Designing a minibinder for a pyocin immunity protein

This site poses a problem of mixed chemistry. The target, a pyocin immunity protein from the Pseudomonadaceae, presents strands and loops where oily and aromatic side chains lie among charged ones. A binder has to cover the greasy patches while leaving nearby polar groups with partners or access to water.

Target sequence: MDAKTIERWIMNLGRPYETLVAEGVIPDQPLTELYKGRDWLTLKPGNGLELSFWAETKRFERLFITLLATVEGTTEYKGELPKPFAPVMSQSGVRATFGEPMESQGLTKLPLNTMVGGFDTYRLDPATHPNMKVSFQYTTTMQVKTLVFSLIDRGHD

Starting binder, 94 residues: DEYREETIYRYDNGVIIIVDIRKFIEDGDKVEVYVIRATNENYRVDVHVIIYEDGSVEVLIEYVFLDENGKELEVIQIYQPFDYDQTLEDLAGM

A model of the two together, with the target as the first chain:
Amino acid sequence: MDAKTIERWIMNLGRPYETLVAEGVIPDQPLTELYKGRDWLTLKPGNGLELSFWAETKRFERLFITLLATVEGTTEYKGELPKPFAPVMSQSGVRATFGEPMESQGLTKLPLNTMVGGFDTYRLDPATHPNMKVSFQYTTTMQVKTLVFSLIDRGHD
Amino acid sequence: DEYREETIYRYDNGVIIIVDIRKFIEDGDKVEVYVIRATNENYRVDVHVIIYEDGSVEVLIEYVFLDENGKELEVIQIYQPFDYDQTLEDLAGM
């Protein structure tokens, strides 16, 4: 994927699957579910890329971009990212670029023998990306592992 | 043809675990799904386990961070091997 494709997906958060296929925003590939009755449907158009749709509405609500595969069997996105999200290596680089996060979580021990570096979340510019946020999820060494673009207000949480 | 069972475990530390089990036939094959949802005041852990007729297993773990009002702040998704008894033990102590 290239930076323009990623930006186009971000700009289309909040829109239904069928509209996005009809307009050529996303490939005409069926949405998959992990199991019957799951609340989220997914589209994985390439390595390290996942688009997540709310099952009841098929509204596009989350874009996951995996930059570091820290678990065997996961894939990494090696393509371009739009500015200012071009690959940043660390939390300090993120904060130097984006400032103080609206939400954050530090290094955390979680159940099931899991340790994560937490996350920083930023509101996107409402003039160009209304009701949208980006989260930087970190490894335990504070390297950026995953980018998540999503809606701030979903109306169903 | 569909079997469904829900069990709720309530622990002294305030953790609540809901185990939702479904067993059904999909395209002629038996499928079992376990959704194990454990919640405390700071986060929820959702463990999704799919067991296919051939014995293969898919697992997705979602760590859902919550604000003080219980609103979702962020979800971290992890795929890893699953051990049911260890999972319940670990979640009961979160």

All structures and outcomes here are a model's predictions, and none has been verified by measurement. Each design makes substitutions in the binder and is compared with the template, the best design up to that point.

1. Problem: What do Y34R in strand 3 and E74T in strand 6 do to the starting binder? Solution: Predicted affinity rises, and this design becomes the template. Binder position 34 has no steady target contact before or after. Thr74 keeps the glutamate's hydrogen bonds to target Ser135 and Gln137 and still rests against Phe119, while binder Glu72 gains a salt bridge to target Arg62. A short, uncharged side chain may sit more easily beside an aromatic ring, though neither substitution is tested alone.

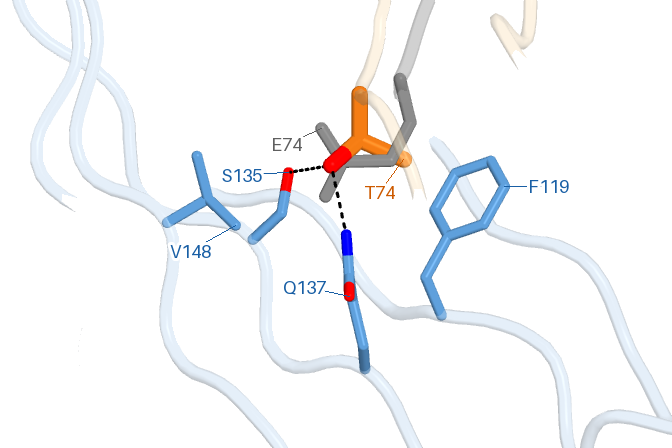
E74T with target Phe119, Ser135 and Gln137, showing the old side chain in gray, the new one in orange and target residues in blue. The close-ups each come from a single predicted structure, whose polar contacts are dashed; the discussion ignores those that don't recur across predictions.

2. Problem: How does the template respond to R22K in strand 2 and I78V in strand 6? Solution: The pair is predicted to be neutral and is not kept. Lysine, like arginine, can donate a hydrogen bond to the backbone of target Lys36. Binder Ile78 only grazes the target, so shortening it gives up little.

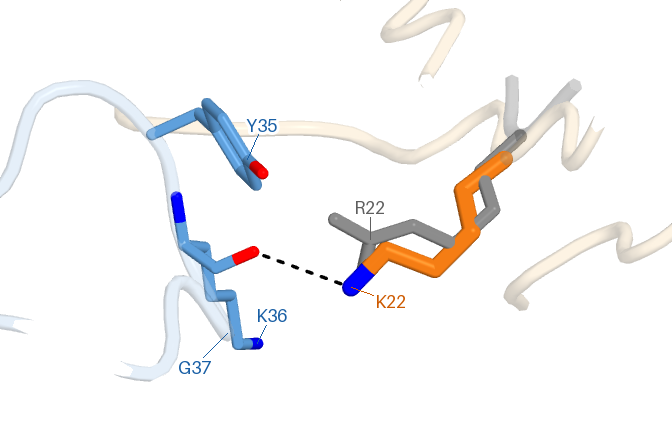
R22K near target Tyr35, Lys36 and Gly37.

3. Problem: What follows from Y43M in strand 4 and L73K in strand 6? Solution: Predicted affinity holds steady, so the template stays. Binder Met43 keeps contact with target Leu110 but loses Pro111. Lys73 lies against target Glu103 and Phe119 as leucine does, probably using its hydrocarbon stem, and retains the backbone hydrogen bond to Lys133.

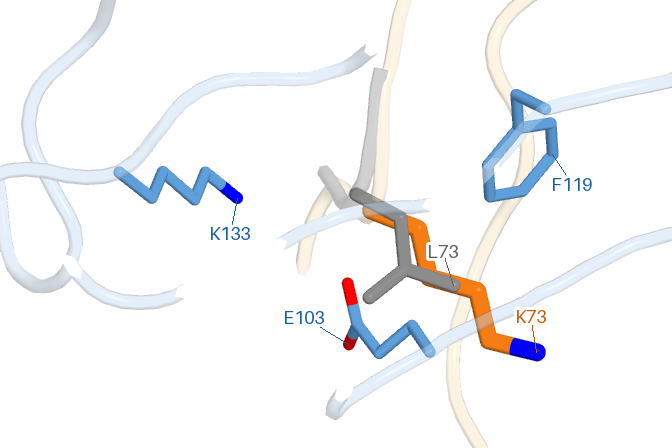
L73K with target Glu103, Phe119 and Lys133.

4. Problem: What happens with E62K in strand 5 and E72P in the following loop? Solution: The design is predicted to bind worse. Binder Glu62 forms a salt bridge with target Arg38, whereas lysine carries the same charge as that arginine and settles against target Trp40. Pro72 gives up the bridges to target Arg62 and Arg154. Lost charge pairing is a plausible cause, but the two shares cannot be separated.

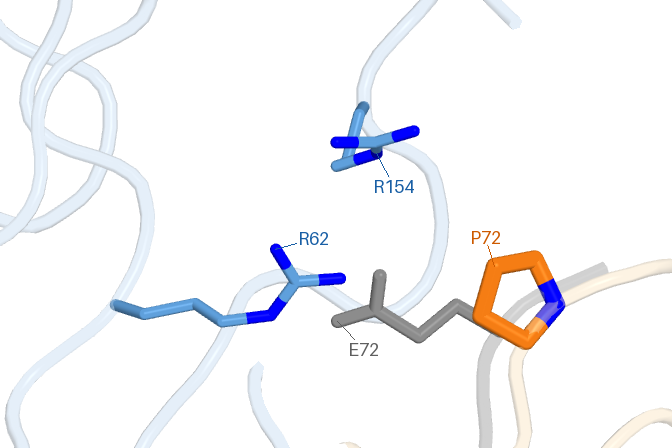
E72P with target Arg62 and Arg154.

5. Problem: How do V75A and Q77E, both in strand 6, affect the interface? Solution: They are expected neither to help nor to hurt, and are set aside. Binder Ala75 keeps its hydrogen bond to target Gln137, which uses the binder's backbone. Glu77 still touches target Phe64 and pairs with Arg62, but it also approaches target Glu50, so attraction and repulsion may cancel.

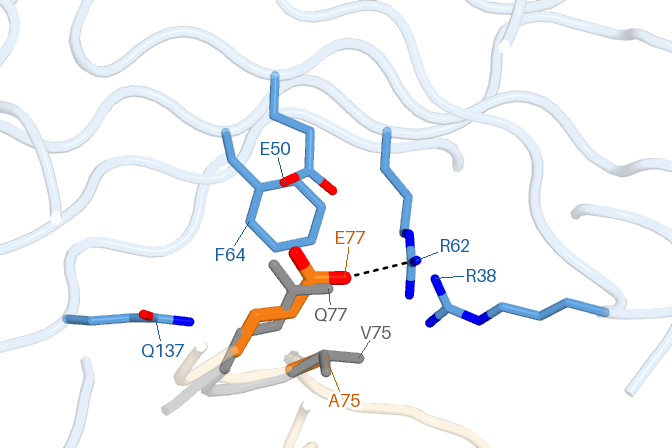
Q77E and V75A with target Glu50, Arg62, Phe64 and Gln137.

6. Problem: What comes of two alanines, V47A in strand 4 and L73A in strand 6? Solution: Predicted binding is about the same, and the template stands. Binder position 47 merely brushes target Leu112 either way. Ala73 still reaches target Glu103 and Phe119 and keeps the backbone bond to Lys133, suggesting that leucine's extra carbons add little.

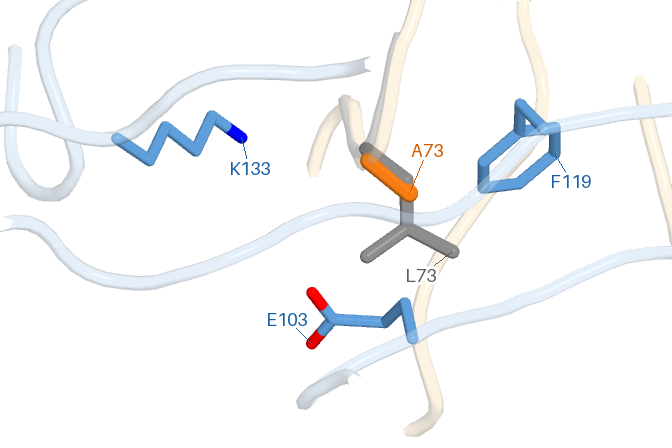
L73A with target Glu103, Phe119 and Lys133.

7. Problem: How does the binder fare with E62D and E72L? Solution: Predicted affinity falls. Binder Asp62 still forms a salt bridge with target Arg38, although binder His48 loses its hydrogen bond to that arginine. Leu72 gives up the bridges to target Arg62 and Arg154 and the backbone bond to Lys133. Either the shorter acid's geometry or an oily group among basic residues could be responsible.

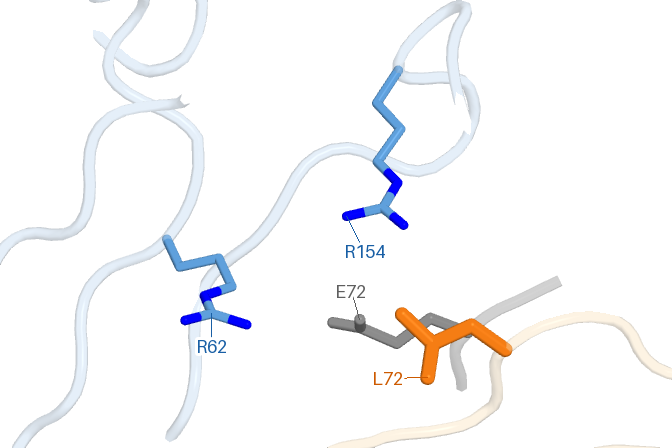
E72L with target Arg62 and Arg154.

8. Problem: What is the effect of V33P in strand 3 and L91I in the helix? Solution: The model makes this design less likely to bind. Binder Pro33 still meets target Tyr35, but proline lacks the backbone NH that strands use for pairing. Ile91, branching closer to the backbone, scarcely reaches target Pro111 and Leu112, which leucine covers. Both a strained strand and looser packing are possible explanations.

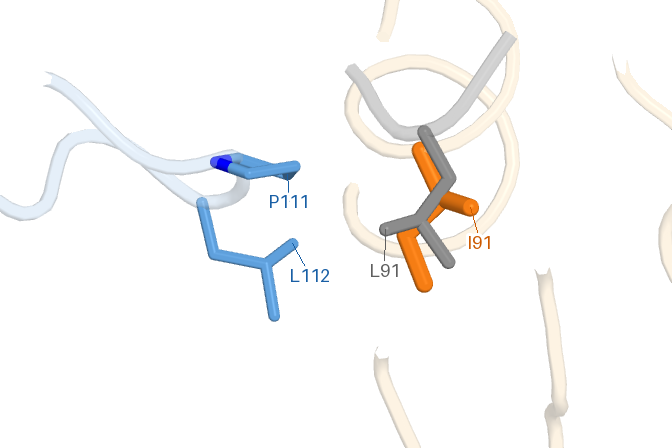
L91I with target Pro111 and Leu112.

9. Problem: Where do E72V in the loop and Q80A in strand 6 leave the design? Solution: The substitutions are predicted to be neutral and are not adopted. Binder Val72 loses both salt bridges but keeps the backbone bond to target Lys133, and Gln80 has only marginal contacts to lose. Those bridges therefore look dispensable, which turns suspicion toward binder position 62 in designs 4 and 7.

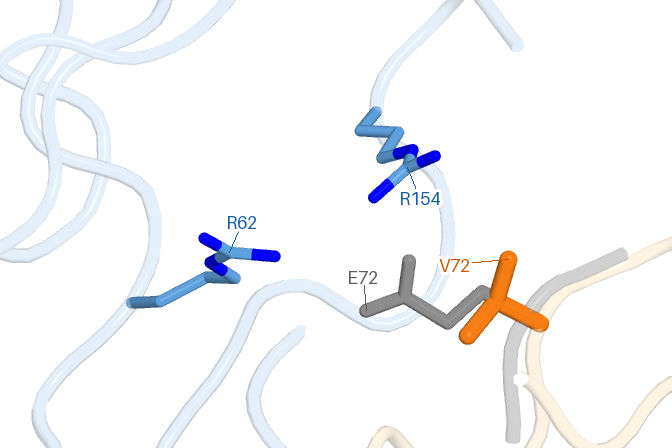
E72V with target Arg62 and Arg154.

10. Problem: What do V33W in strand 3 and L60K in strand 5 bring? Solution: Together they are expected to hurt. Binder Trp33 touches target Leu34 and Tyr35, but binder His48 loses both its packing and its hydrogen bond with Tyr35. Lys60 trades an oily contact with target Leu34 for a salt bridge to Glu50. The new contacts apparently fail to make up for disturbing this hydrophobic patch.

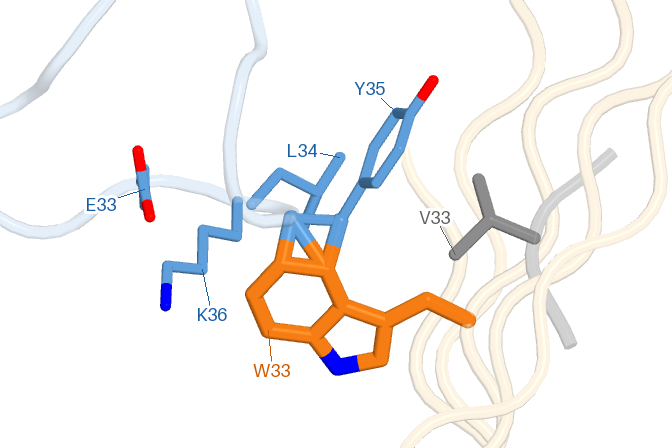
V33W with target Glu33, Leu34, Tyr35 and Lys36.

11. Problem: How do Y43L in strand 4 and F82V in a loop compare with the template? Solution: The design is predicted to bind better and becomes the new template. Binder Leu43 keeps target Pro111 but lets go of Leu110, position 82 has no steady target contact in either form, and binder Glu58 now touches target Leu34. These contacts do not clearly explain the gain, which belongs to the pair.

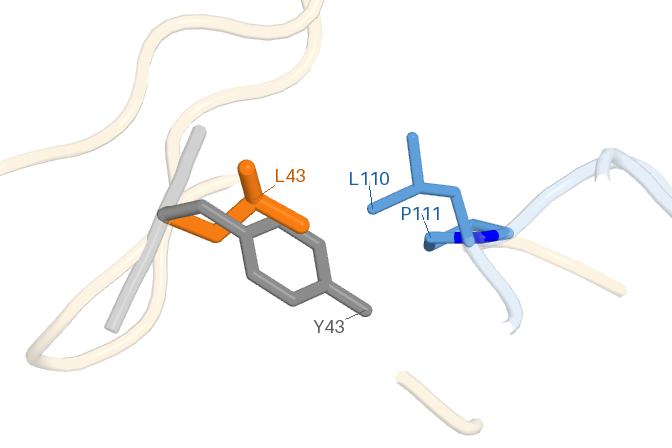
Y43L with target Leu110 and Pro111.

12. Problem: What results from R22E in strand 2 and F65P in strand 5? Solution: Predicted affinity hardly moves, so neither is carried forward. Binder Glu22 cannot donate arginine's hydrogen bond to the backbone of target Lys36. Pro65 keeps target Phe119 and loses Leu110, which binder Leu43 picks up. That may compensate in part, but the contacts leave this tolerance largely unexplained.

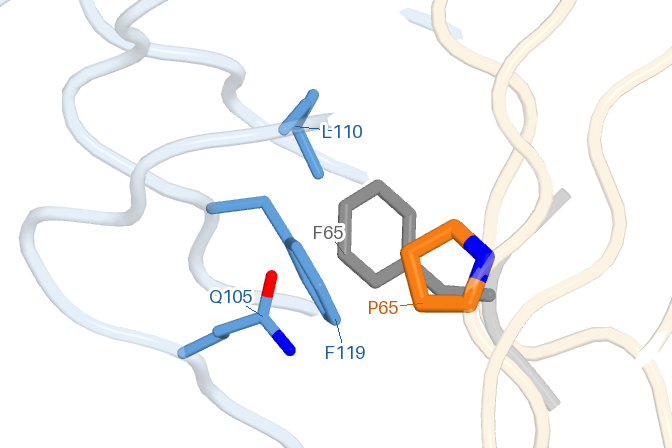
F65P with target Gln105, Leu110 and Phe119.

13. Problem: How does the interface take I50Y in strand 4 with E62A? Solution: The combination is predicted to be deleterious. Binder Ile50 touches target Leu34 and Tyr35, while the bulkier tyrosine holds only Leu34. Ala62 cannot pair with target Arg38, and binder His48 loses its hydrogen bonds to Tyr35 and Arg38. Packing and polar contacts suffer together, so either substitution could matter.

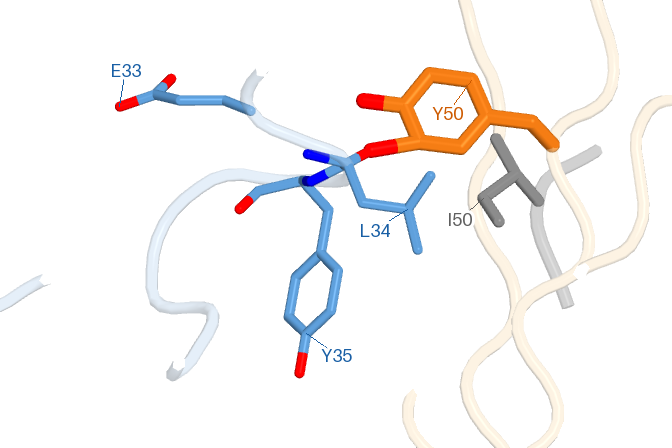
I50Y with target Glu33, Leu34 and Tyr35.

14. Problem: What about I50R together with I61L in strand 5? Solution: Predicted affinity drops. Binder Arg50 touches target Leu34 and hydrogen-bonds to its backbone, but loses Tyr35. Leu61 meets target Leu112 just as isoleucine does. The likelier cause is thus position 50, where a charged group replaces a compact hydrophobic one.

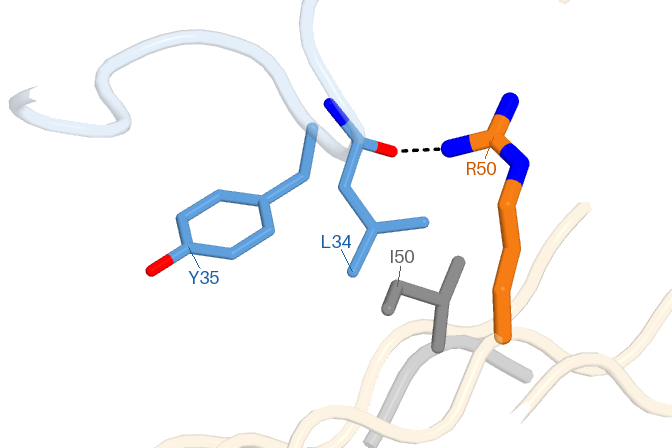
I50R with target Leu34 and Tyr35.

15. Problem: What do E62S in strand 5 and Q80E in strand 6 yield? Solution: This design is less likely to bind, by the model. Binder Ser62, short and uncharged, hardly reaches target Arg38, while Glu80 gains a contact with target Val71. The lost salt bridge is a reasonable suspect, although aspartate keeps it in design 7, so glutamate's reach may count along with its charge.

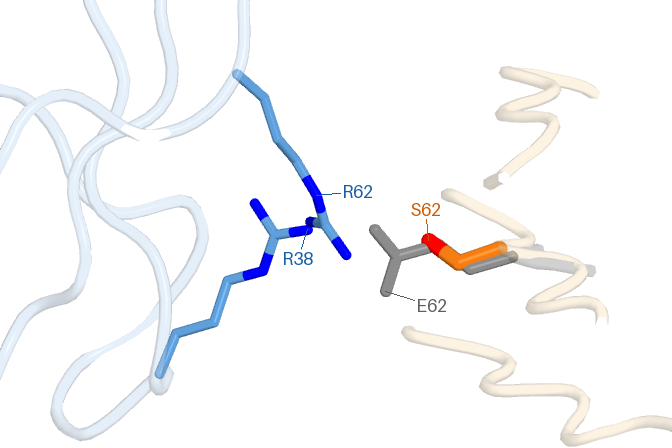
E62S with target Arg38 and Arg62.

16. Problem: What happens when F65L accompanies L73Y? Solution: The design is expected to bind worse. Binder Leu65 keeps target Phe119 and loses Leu110, while Tyr73 retains leucine's contacts. Proline at 65 also loses Leu110 without a predicted penalty, so that loss alone is a weak explanation. Tyrosine's bulk may be awkward where lysine and alanine fit, but the contacts do not settle it.

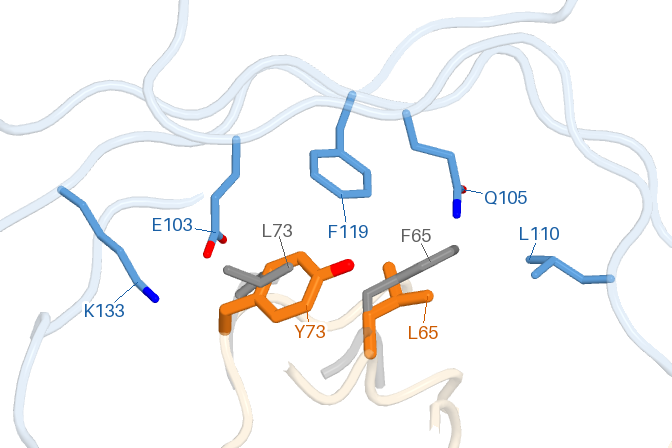
L73Y and F65L with target Glu103, Leu110, Phe119 and Lys133.

17. Problem: How do I50M and E72Q play out? Solution: They are predicted to be neutral, leaving the template in place. Binder Met50, flexible and oily, touches both target Leu34 and Tyr35, which tyrosine and arginine fail to do. Gln72 loses the salt bridges and keeps the backbone bond to target Lys133, again suggesting that this charge is optional.

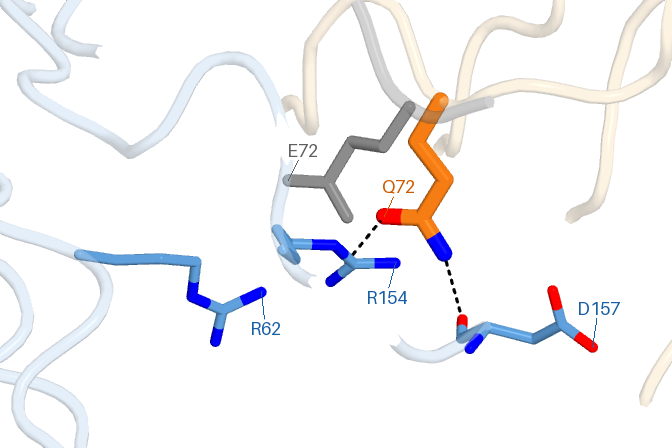
E72Q with target Arg62 and Arg154.

18. Problem: What changes with E6V in strand 1 and T74A in strand 6? Solution: Predicted affinity stays level, and the pair is not kept. Binder position 6 makes no steady target contact. Ala74 still touches target Phe119 but loses the hydrogen bonds to Ser135 and Gln137. If position 74 contributes to the gain in design 1, shedding glutamate's size or charge may matter more than threonine's hydroxyl.

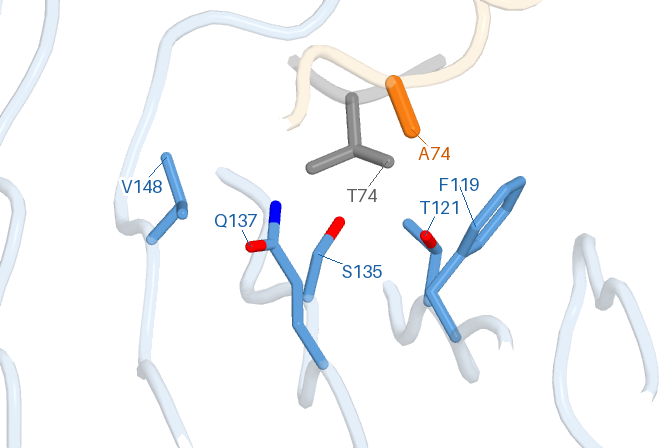
T74A with target Phe119, Ser135 and Gln137.

The best design overall is design 11, which carries Y34R, Y43L, E74T and F82V and is predicted to bind better than the starting binder.

Final sequence: DEYREETIYRYDNGVIIIVDIRKFIEDGDKVEVRVIRATNENLRVDVHVIIYEDGSVEVLIEYVFLDENGKELTVIQIYQPVDYDQTLEDLAGM

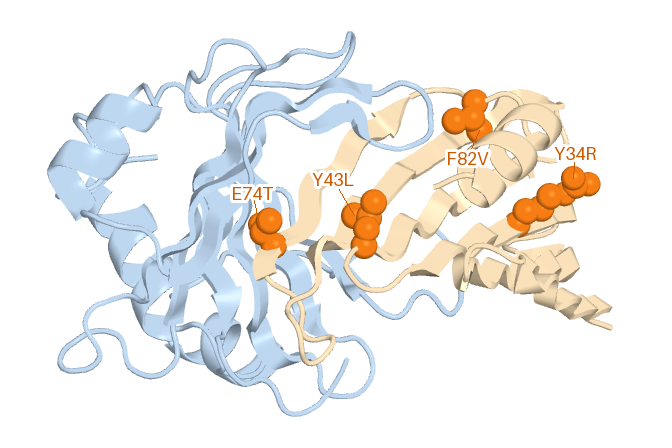
The final complex, with the target in pale blue, the binder in pale orange and side chains that differ from the start as orange spheres.

What does this target want from a binder? Since every substitution comes with a partner, the lessons are inferences. The predictions favor hydrophobic cover for target Leu34 and Tyr35, supplied by binder Val33, Val35, Ile50 and Leu60, with His48 hydrogen-bonding to Tyr35. Position 50 seems to need an aliphatic side chain that reaches both target residues. Beside this patch, the model favors binder Glu62 opposite target Arg38: every design that replaces it is predicted to bind worse.

Target Pro111 and Leu112 form another oily patch, covered by binder Leu43, Val45, Ile61, Tyr63 and Leu91. Along strand 6, the favored arrangement has backbone hydrogen bonds from binder positions 73 and 75 to target Lys133 and Gln137, and a small, uncharged residue at 74 against Phe119. The side chains at binder positions 22 and 72 appear more forgiving.

The predictions argue against tyrosine or arginine at binder position 50 and, less certainly, against proline or tryptophan at 33, lysine at 60, tyrosine at 73 and isoleucine at 91. Above all, avoid trading existing hydrophobic packing for a new polar contact.